The target is a PemK/MazF family toxin from a Paracoccus type II toxin-antitoxin system: MTRGDLVAVALQGDHGKPRPALIIQADQFPGTATVTVLLVTSTLVDAPLLRLTVEPSPENGLRKPSQIMIDKPMTVRIDKIGAAFGRLDDAALVSVNRSLALFLGLAG

The starting binder is an antibody Fv, numbered sequentially along each chain: VH: EVQLVESGGGLVQPGGSLRLSCAASGFTFSEYNMVWVRQAPGKGLEWVAFIFPRNGNTYYADTMKGRFTISRDNSKNTLYLQMNSLRAEDTAVYYCTREDSSTSSLDVWGQGTLVTVSS VL: DIQMTQSPSSLSASVGDRVTITCSASSSVTYVYWYQQKPGKSPKPWIYRTKNLHSGVPSRFSGSGSGTDFTLTISSLQPEDFATYYCQHLGDFTSTFGQGTKVEIK

Predicted complex (target, then binder):
């Protein structure tokens, strides 16, 4: 499990329905009881600073157009995270990094 | 020619088990999502189970309640459905199908194999 | 899971008629898919992502809709269109079919 992996997560209160999520926790922090992710949605909205749109590809394993939710970082217990079904391409991950920095006020 | 051929159907008593196989040919099986869909006689289509190609993650319709297990052997180009604790309502034609990577439609279907659960 | 309800369950129509089949989702969905199945045969993909015809599908077929309500329309019914049509919702990891609409020639 590495940063940039797309995984299924089981969240309390979602009726046990698995949801896609992007691993954003840095690889330098392995073995933690929880992992920090961004939720992924297929409910598309026009909010380019908060949502990064990603088209399906064999590499990312998404089955329909989806958005990475920059404003939805979450910590999830590692036993609630499935094996990676895909990986975000490097260009999209760079865009996620920039949007996260802006959203979290790290870009100055 | 892209083909999916199911086998392993037959008559089984309630509570029994059966393993279905689906032989794939004409495409790179290890790169595709695969799905089982069933259809009871005279009834509609029912989605059963889904499996990713790379890590083998699996997902099931709620109605299967852990009785069915989808699996694949990419070295043999074969998809499986292990069915346990079979009930009369599991009587159906079971279709192996491939999910298209660009549209996500179920674009290739086998001919189906009939499973009959009866005393 | 999202439930898909098709209407009508069956219909009879004459060659040349305009036919409309509806598919209603229990909550809002982004896309639906449509499949055609002729008696004794496996289903075929027909329409993907609500409105896009699969290769080989005649232009008399169209799909539309959004939110919870989606339609498949045949502008001028032909004898070869006698079949059952299924809508499908594709979830993130699972899927649901409607119960089907059987189209019969009068």
């Amino acid at each position: 499990m590495t940063r940039g992996d797309l995984v299924a997560v089981a969240l309390q209160g979602d009726h046990g329905k698995p949801r896609p999520a992007l691993i954003i926790q840095a690889d330098q922090f392995p073995g933690t009881a929880t992992v920090t992710v961004l939720l992924v949605t297929s409910t598309l909205v026009d909010a380019p600073l908060l949502r990064l749109t990603v088209e399906p590809s064999p590499e990312n394993g998404l089955r329909k157009p989806s958005q990475i939710m920059i404003d939805k970082p979450m910590t999830v217990r590692i036993d609630k995270i499935g094996a990676a079904f895909g990986r975000l391409d490097d260009a999209a991950l760079v865009s996620v990094n920039r949007s996260l920095a802006l959203f979290l006020g790290l870009a100055g | 020619e892209v083909q999916l051929v199911e086998s392993g159907g037959g008559l089984v008593q309630p509570g029994g088990s059966l393993r279905l196989s689906c032989a794939a040919s004409g495409f790179t099986f290890s790169e595709y999502n695969m799905v089982w869909v069933r259809q009871a006689p005279g009834k509609g289509l029912e989605w059963v189970a889904f499996i990713f190609p790379r890590n083998g993650n699996t997902y099931y319709a709620d109605t299967m309640k852990g009785r069915f297990t989808i699996s694949r052997d990419n070295s043999k180009n074969t998809l499986y459905l292990q069915m346990n604790s079979l009930r009369a309502e599991d009587t159906a034609v079971y279709y192996c199908t491939r999910e298209d990577s660009s549209t996500s439609s179920l674009d290739v279907w086998g001919q189906g194999t009939l499973v009959t659960v009866s005393s | 899971d999202i439930q898909m309800t098709q209407s009508p369950s069956s219909l009879s129509a004459s060659v040349g008629d305009r036919v409309t089949i509806t598919c209603s989702a229990s909550s809002s969905v982004t896309y639906v898919y449509w499949y055609q199945q002729k008696p004794g045969k496996s289903p075929k993909p027909w329409i993907y992502r609500t409105k896009n015809l699969h290769s080989g599908v005649p232009s008399r077929f169209s799909g539309s809709g959004s939110g919870t309500d989606f339609t498949l329309t045949i502008s001028s019914l032909q004898p070869e269109d006698f079949a059952t049509y299924y809508c499908q919702h594709l979830g993130d990891f699972t899927s649901t079919f409607g119960q089907g609409t059987k189209v019969e020639i009068k």

The site combines target loops with strand residues A8, R19, P20 and F85. Light-chain F93 rests on those strands, while target R63 lies against heavy-chain F50 and forms a salt bridge with heavy-chain E99. All structures and outcomes here are computed predictions, so real binding may differ.

Problem: What is your verdict on heavy-chain F to Y at position 52?

Solution: Favourable; predicted binding goes up. This CDR-H2 ring still lies against target F85, but now also meets G61 and hydrogen bonds to its backbone. The added hydroxyl probably lets it span both sites. The edit is carried forward.

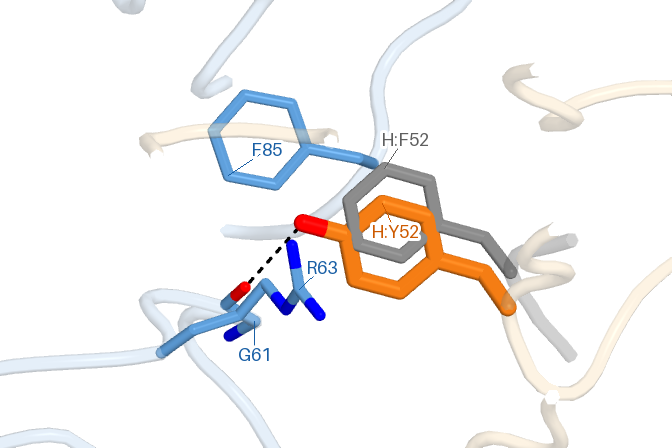
Heavy-chain F to Y at position 52, with the old side chain gray, the new one orange and target G61, R63 and F85 blue. Only one of the repeated predictions is pictured each time, with dashes for its possible hydrogen bonds; the text counts only contacts that most of the models share.

Problem: Might binding suffer with heavy-chain F to W at position 50 and N to Y at 57, plus light-chain R to A at 49?

Solution: Yes, far poorer binding is expected. The original residues contact target R63, A83 and F85, and P65, respectively. The mutant cannot be placed reliably, so no single edit can be blamed.

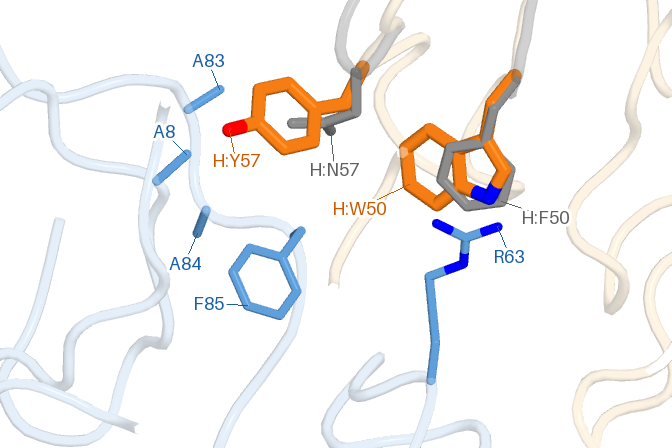
Heavy-chain N to Y at position 57 and F to W at 50, overlaid on the earlier pose, with target A8, R63, A83, A84 and F85.

Problem: How does binding shift, if at all, with heavy-chain F to W at position 50 and Y to T at 59, plus light-chain G to S at 91?

Solution: Predicted binding shifts sharply downward. Heavy-chain F50 and light-chain G91 sit by target R63, and heavy-chain Y59 leans on P18. Larger residues might crowd R63, but without a dependable pose that is a guess.

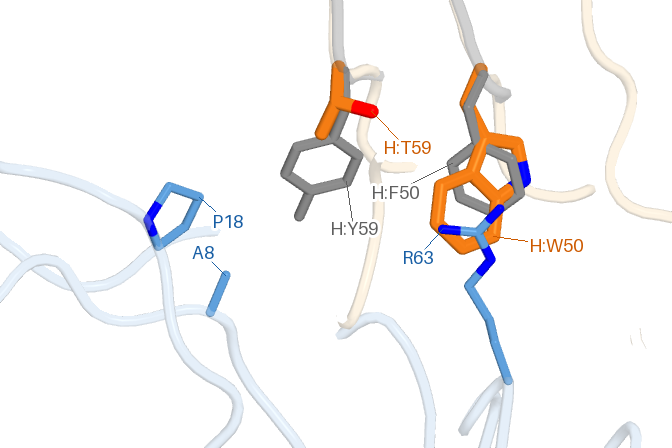
Heavy-chain Y to T at position 59 and F to W at 50, overlaid on the earlier pose, with target A8, P18 and R63.

Problem: How would you judge heavy-chain N to Q at position 33 with Y to V at 59?

Solution: Very unfavourable for modelled binding. Position 33, in CDR-H1, now grazes target G61 instead of R63, and the shorter valine loses target P18. Heavy-chain Y52 also loses its hydrogen bond. New contacts, including a salt bridge from light-chain D92 to target K64, apparently do not compensate.

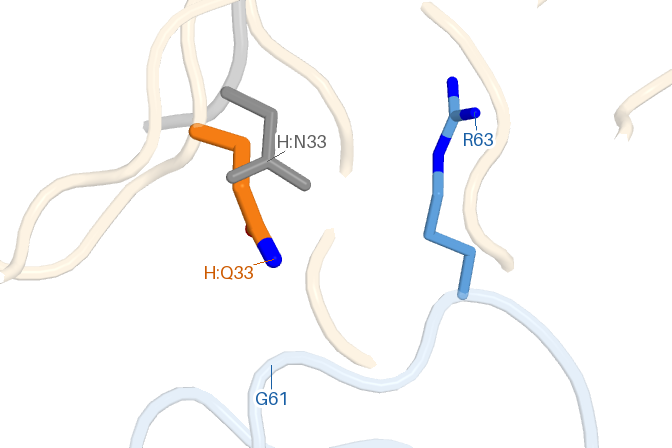
Heavy-chain N to Q at position 33, with target G61 and R63.

Problem: Would you expect weaker binding from light-chain Y to L at position 31 with F to Y at 93?

Solution: Yes, it is predicted to be much weaker. Leucine in CDR-L1 only brushes target P65, where the ring was seated, and tyrosine in CDR-L3 loses target P20. Hydrogen bonds to target G61 and S42 also disappear. Either edit could be responsible.

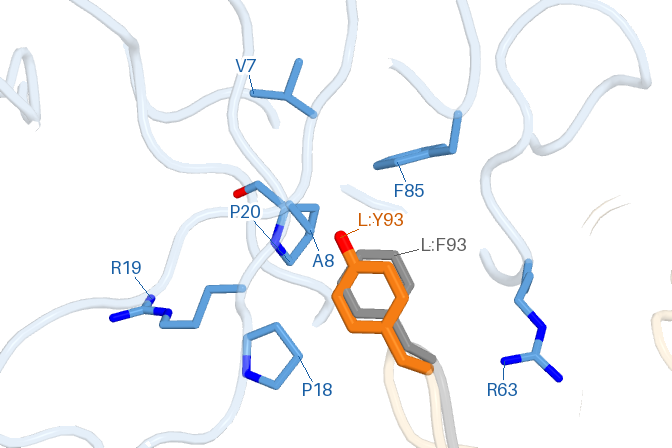
Light-chain F to Y at position 93, with target V7, A8, P18, R19, P20, R63 and F85.

Problem: What happens to binding with heavy-chain Y to F at position 52 and N to Y at 57, plus light-chain F to Y at 93?

Solution: It falls steeply in the prediction. The edits remove the groups that bond to target G61 and A83, and add a hydroxyl at the largely nonpolar strand patch. No trustworthy pose emerges to show which matters.

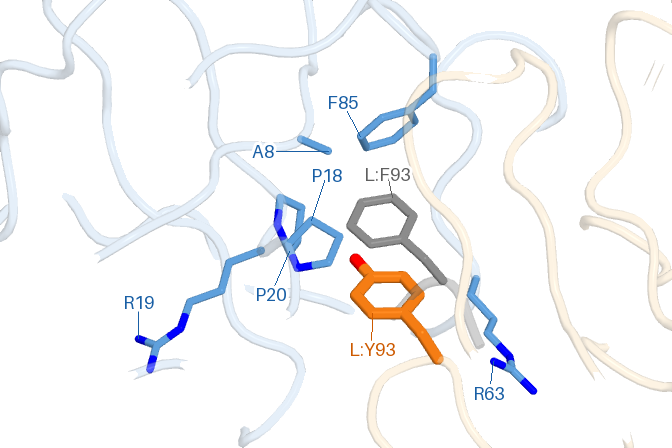
Light-chain F to Y at position 93, with target A8, P18, R19, P20, R63 and F85.

Problem: What verdict would you give heavy-chain Y to L at position 52?

Solution: Unfavourable; computed binding drops greatly. Leucine still reaches target F85 but loses both the packing and the hydrogen bond at G61, suggesting that hydrophobicity alone is not enough here.

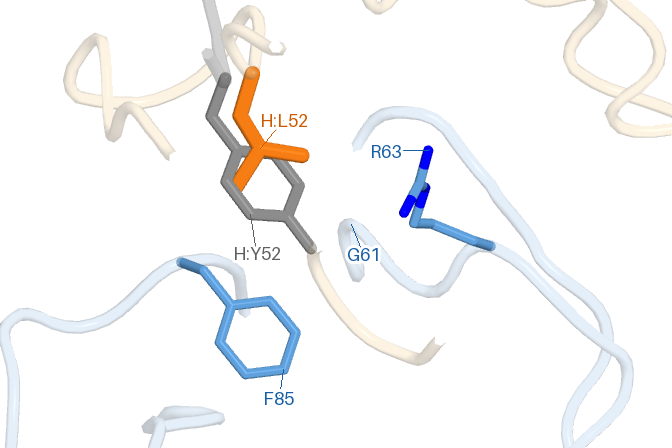
Heavy-chain Y to L at position 52, with target G61, R63 and F85.

Problem: Might heavy-chain N to S at position 55 weaken binding?

Solution: No; predicted binding is similar. In the best design so far, this CDR-H2 asparagine has no stable target contact, and serine only skims target A84 and F85. The edit is set aside.

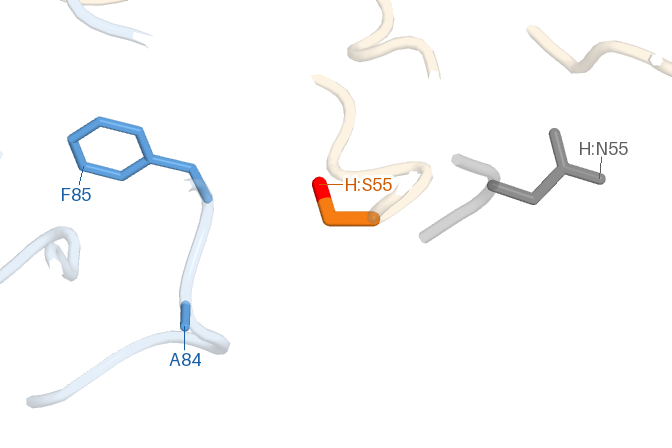
Heavy-chain N to S at position 55, with the old binder overlaid on the new pose beside target A84 and F85.

Problem: Can you tell how binding responds to heavy-chain Y to W at position 52?

Solution: It is expected to fall a long way. Tryptophan keeps the contact with target F85 and a hydrogen bond to G61, yet no longer nestles against G61. Tyrosine's advantage therefore seems to involve shape as well as bonding.

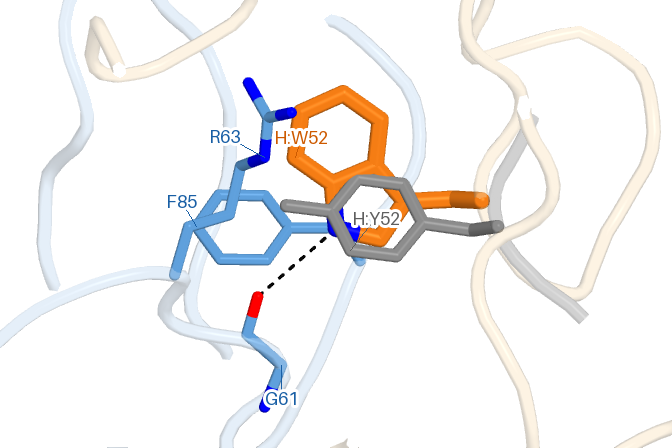
Heavy-chain Y to W at position 52, with target G61, R63 and F85.

Problem: What is your call on heavy-chain N to V at position 57 with light-chain Y to F at 31?

Solution: Neutral; modelled binding is flat. Valine keeps target F85 but gives up the bond to A83. Elsewhere, heavy-chain N55 gains a bond to the target F85 backbone, and heavy-chain Y59 leaves target P18. Phenylalanine still covers target P65, suggesting the ring suffices there. Neither edit is kept.

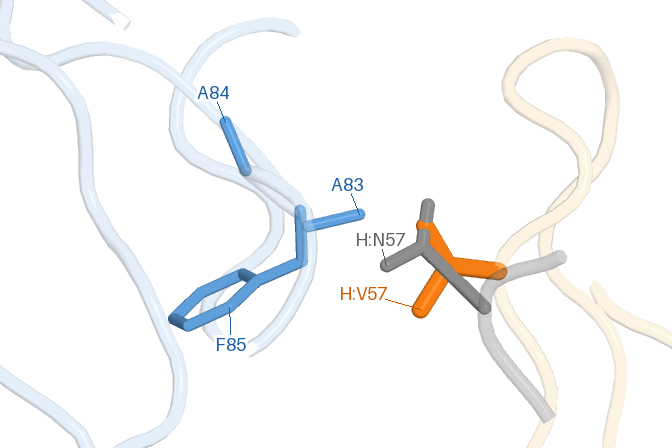
Heavy-chain N to V at position 57, with target A83, A84 and F85.

Problem: Might the mutant with heavy-chain N to S at position 55 and S to D at 104 bind more poorly?

Solution: No; it is predicted to bind better. Position 104, in CDR-H3, trades a bond to the target R63 backbone for contact with K64, whose positive charge may suit aspartate, although no salt bridge appears. Light-chain T30 and Y31 also reach target L44. Serine 55 again makes only glancing contact and is neutral alone, which points to the aspartate. Both edits are carried forward.

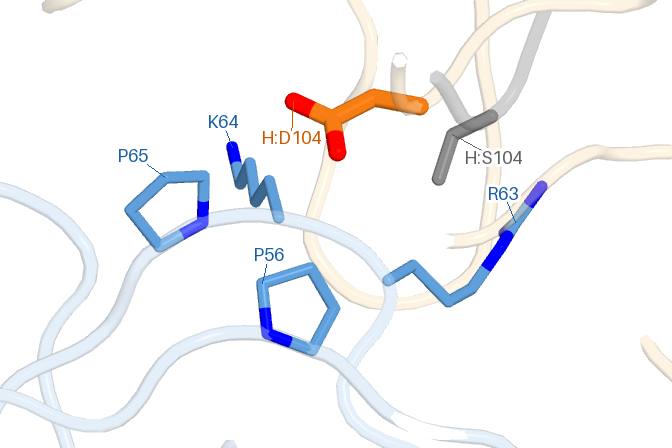
Heavy-chain S to D at position 104, with target P56, R63, K64 and P65.

Problem: Which way, if any, does binding move with heavy-chain N to F at position 57 and Y to N at 59, plus light-chain F to L at 93?

Solution: Far downward, by prediction. The edits remove the amide bonded to target A83 and the ring covering the strand patch, while heavy-chain Y59 had only a faint contact with target A8. The mutant's pose is too uncertain to settle the cause.

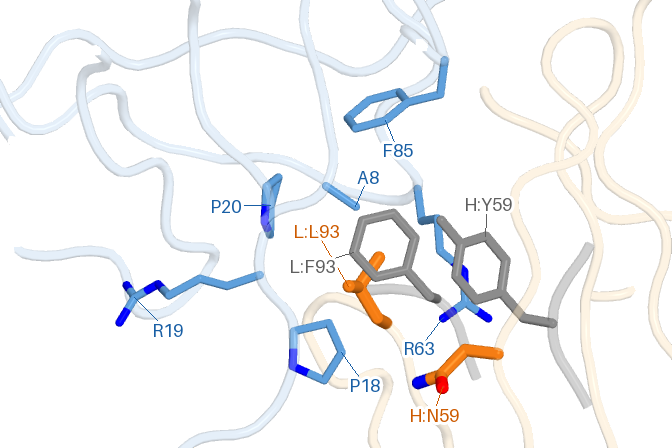
Light-chain F to L at position 93 and heavy-chain Y to N at 59, with target A8, P18, R19, P20, R63 and F85.

Problem: How would you rate heavy-chain N to V at position 57 with S to Y at 101?

Solution: Neutral; expected binding holds level. Valine loses the bond to target A83, while tyrosine in CDR-H3 extends the contact from target S57 to P58. A loss and a gain may cancel. The best design so far stands.

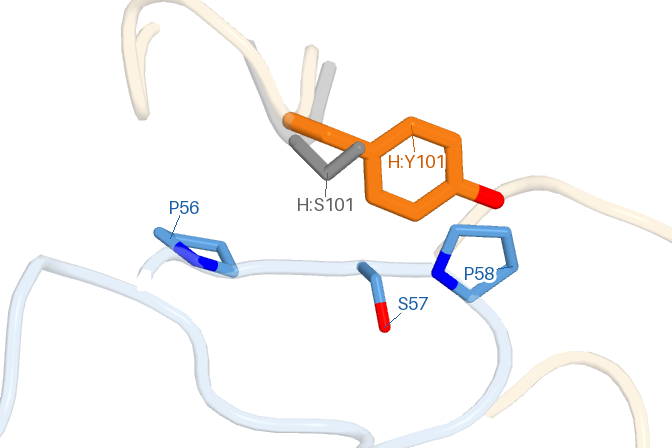
Heavy-chain S to Y at position 101, with target P56, S57 and P58.

Problem: Could binding weaken with heavy-chain S to T at position 101 and D to Y at 104, plus light-chain G to T at 91?

Solution: No; similar binding is predicted. Heavy-chain 101 moves from target S57 to P58. Tyrosine 104 leaves target K64 for P56 and R63 and bonds to the S57 backbone, while the backbone of light-chain T91 bonds to target R63. Losing the contacts with target L44 and a salt bridge to E55 may offset these gains. The mutant is set aside.

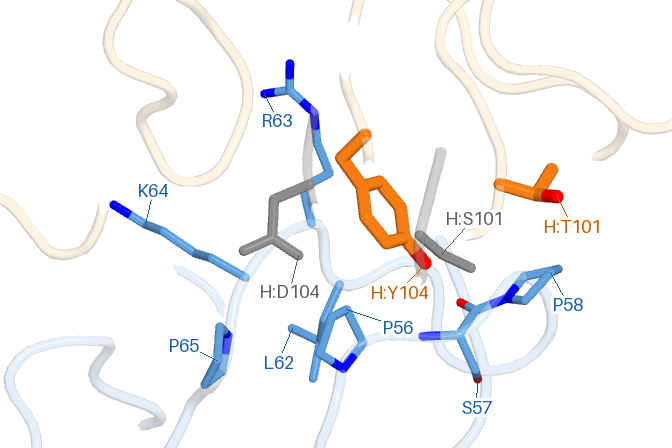
Heavy-chain D to Y at position 104 and S to T at 101, with target P56, S57, P58, L62, R63, K64 and P65.

Problem: How does binding shift, if at all, with heavy-chain N to I at position 33, S to Y at 101 and S to K at 102?

Solution: Predicted binding shifts upward. Tyrosine spreads across target P56, S57 and P58, where serine met only S57, and aromatic rings often pack well against proline. Heavy-chain E31 and R54 also close onto target P58. Position 33 still just brushes target R63, and 102 still has no lasting contact. No edit is tested alone, so credit stays with the trio, and all three are kept.

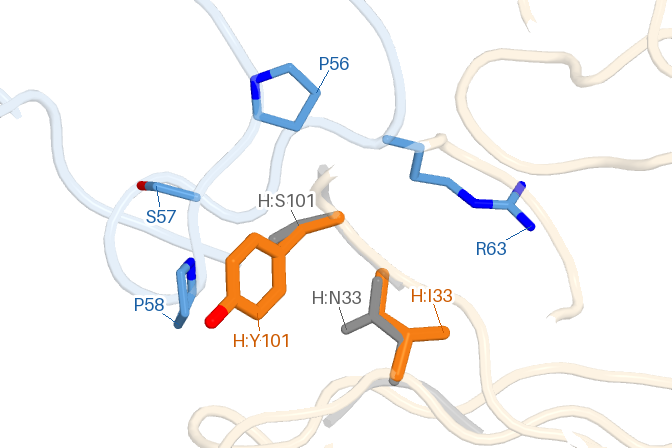
Heavy-chain S to Y at position 101 and N to I at 33, with target P56, S57, P58 and R63.

Problem: What verdict fits heavy-chain E to W at position 31?

Solution: Neutral; computed binding is about the same. Either residue in CDR-H1 rests on target P58. Heavy-chain Y52 loses its bond to target G61 and heavy-chain R54 its packing against target E59, with no evident net cost. Glutamate stays.

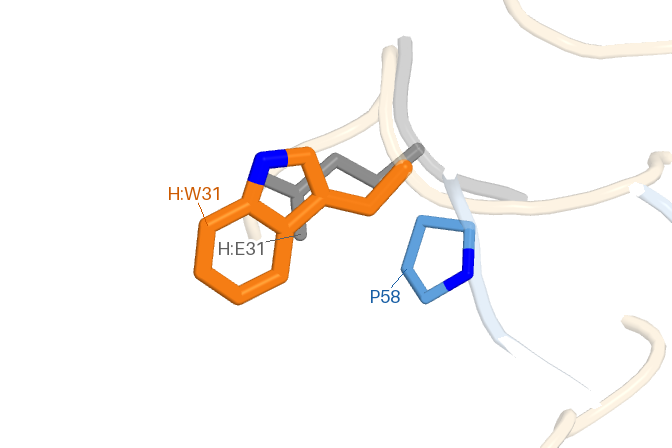
Heavy-chain E to W at position 31, with target P58.

Problem: Might heavy-chain S to T at position 55 give poorer binding?

Solution: No; comparable binding is expected. Serine by now sits against target F85. Threonine, with its extra methyl, also reaches A84, apparently to little effect. Serine stays.

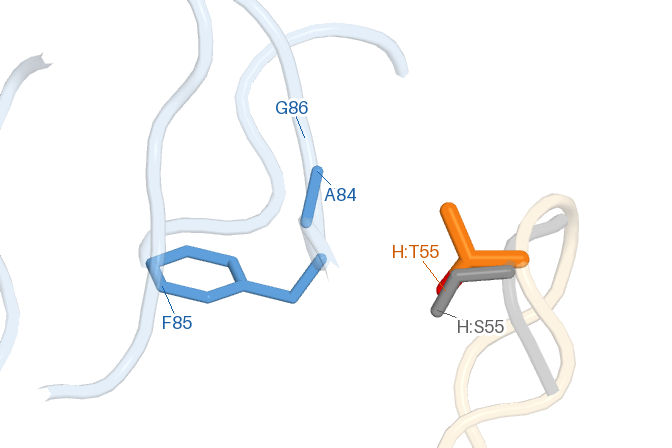
Heavy-chain S to T at position 55, with target A84, F85 and G86.

The best design overall carries heavy-chain I33, Y52, S55, Y101, K102 and D104. Its interface is modelled with confidence, and it is predicted to bind far better than the start: VH: EVQLVESGGGLVQPGGSLRLSCAASGFTFSEYIMVWVRQAPGKGLEWVAFIYPRSGNTYYADTMKGRFTISRDNSKNTLYLQMNSLRAEDTAVYYCTREDYKTDSLDVWGQGTLVTVSS VL: DIQMTQSPSSLSASVGDRVTITCSASSSVTYVYWYQQKPGKSPKPWIYRTKNLHSGVPSRFSGSGSGTDFTLTISSLQPEDFATYYCQHLGDFTSTFGQGTKVEIK

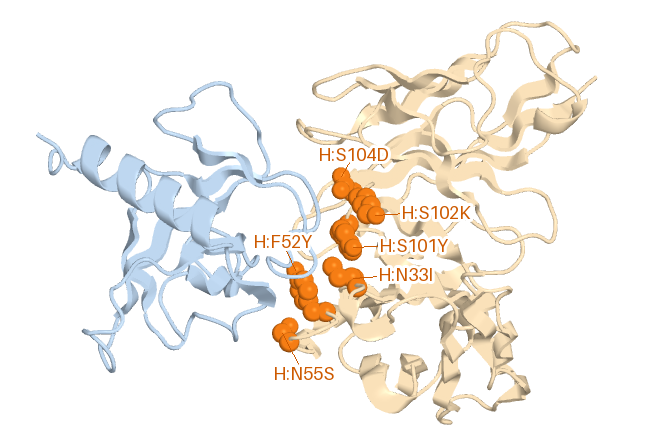
The final complex, with the target pale blue, the binder pale orange and side chains that differ from the start as orange spheres.

So what does this target want? The predictions favour surrounding target R63 with heavy-chain F50, acidic heavy-chain E99 and the CDR-L3 backbone, while light-chain F93 covers the strand patch. The clearest preference is for tyrosine at heavy-chain 52, bridging target G61 and F85; phenylalanine, leucine and tryptophan all fare worse.

Around that core, they favour a ring at light-chain 31 against target P65, and heavy-chain Y101 along target P56 to P58 when accompanied by heavy-chain I33 and K102. Aspartate suits heavy-chain 104, though tyrosine holds level in one combination. Heavy-chain 55 accepts several small polar residues, and heavy-chain 31 tolerates tryptophan.

The edits to avoid are replacements of light-chain F93, tryptophan at heavy-chain 50, aromatics at heavy-chain 57 and smaller residues at heavy-chain 59. Every mutant carrying one is predicted to bind far worse, although each appears only alongside other edits, so its individual cost remains uncertain.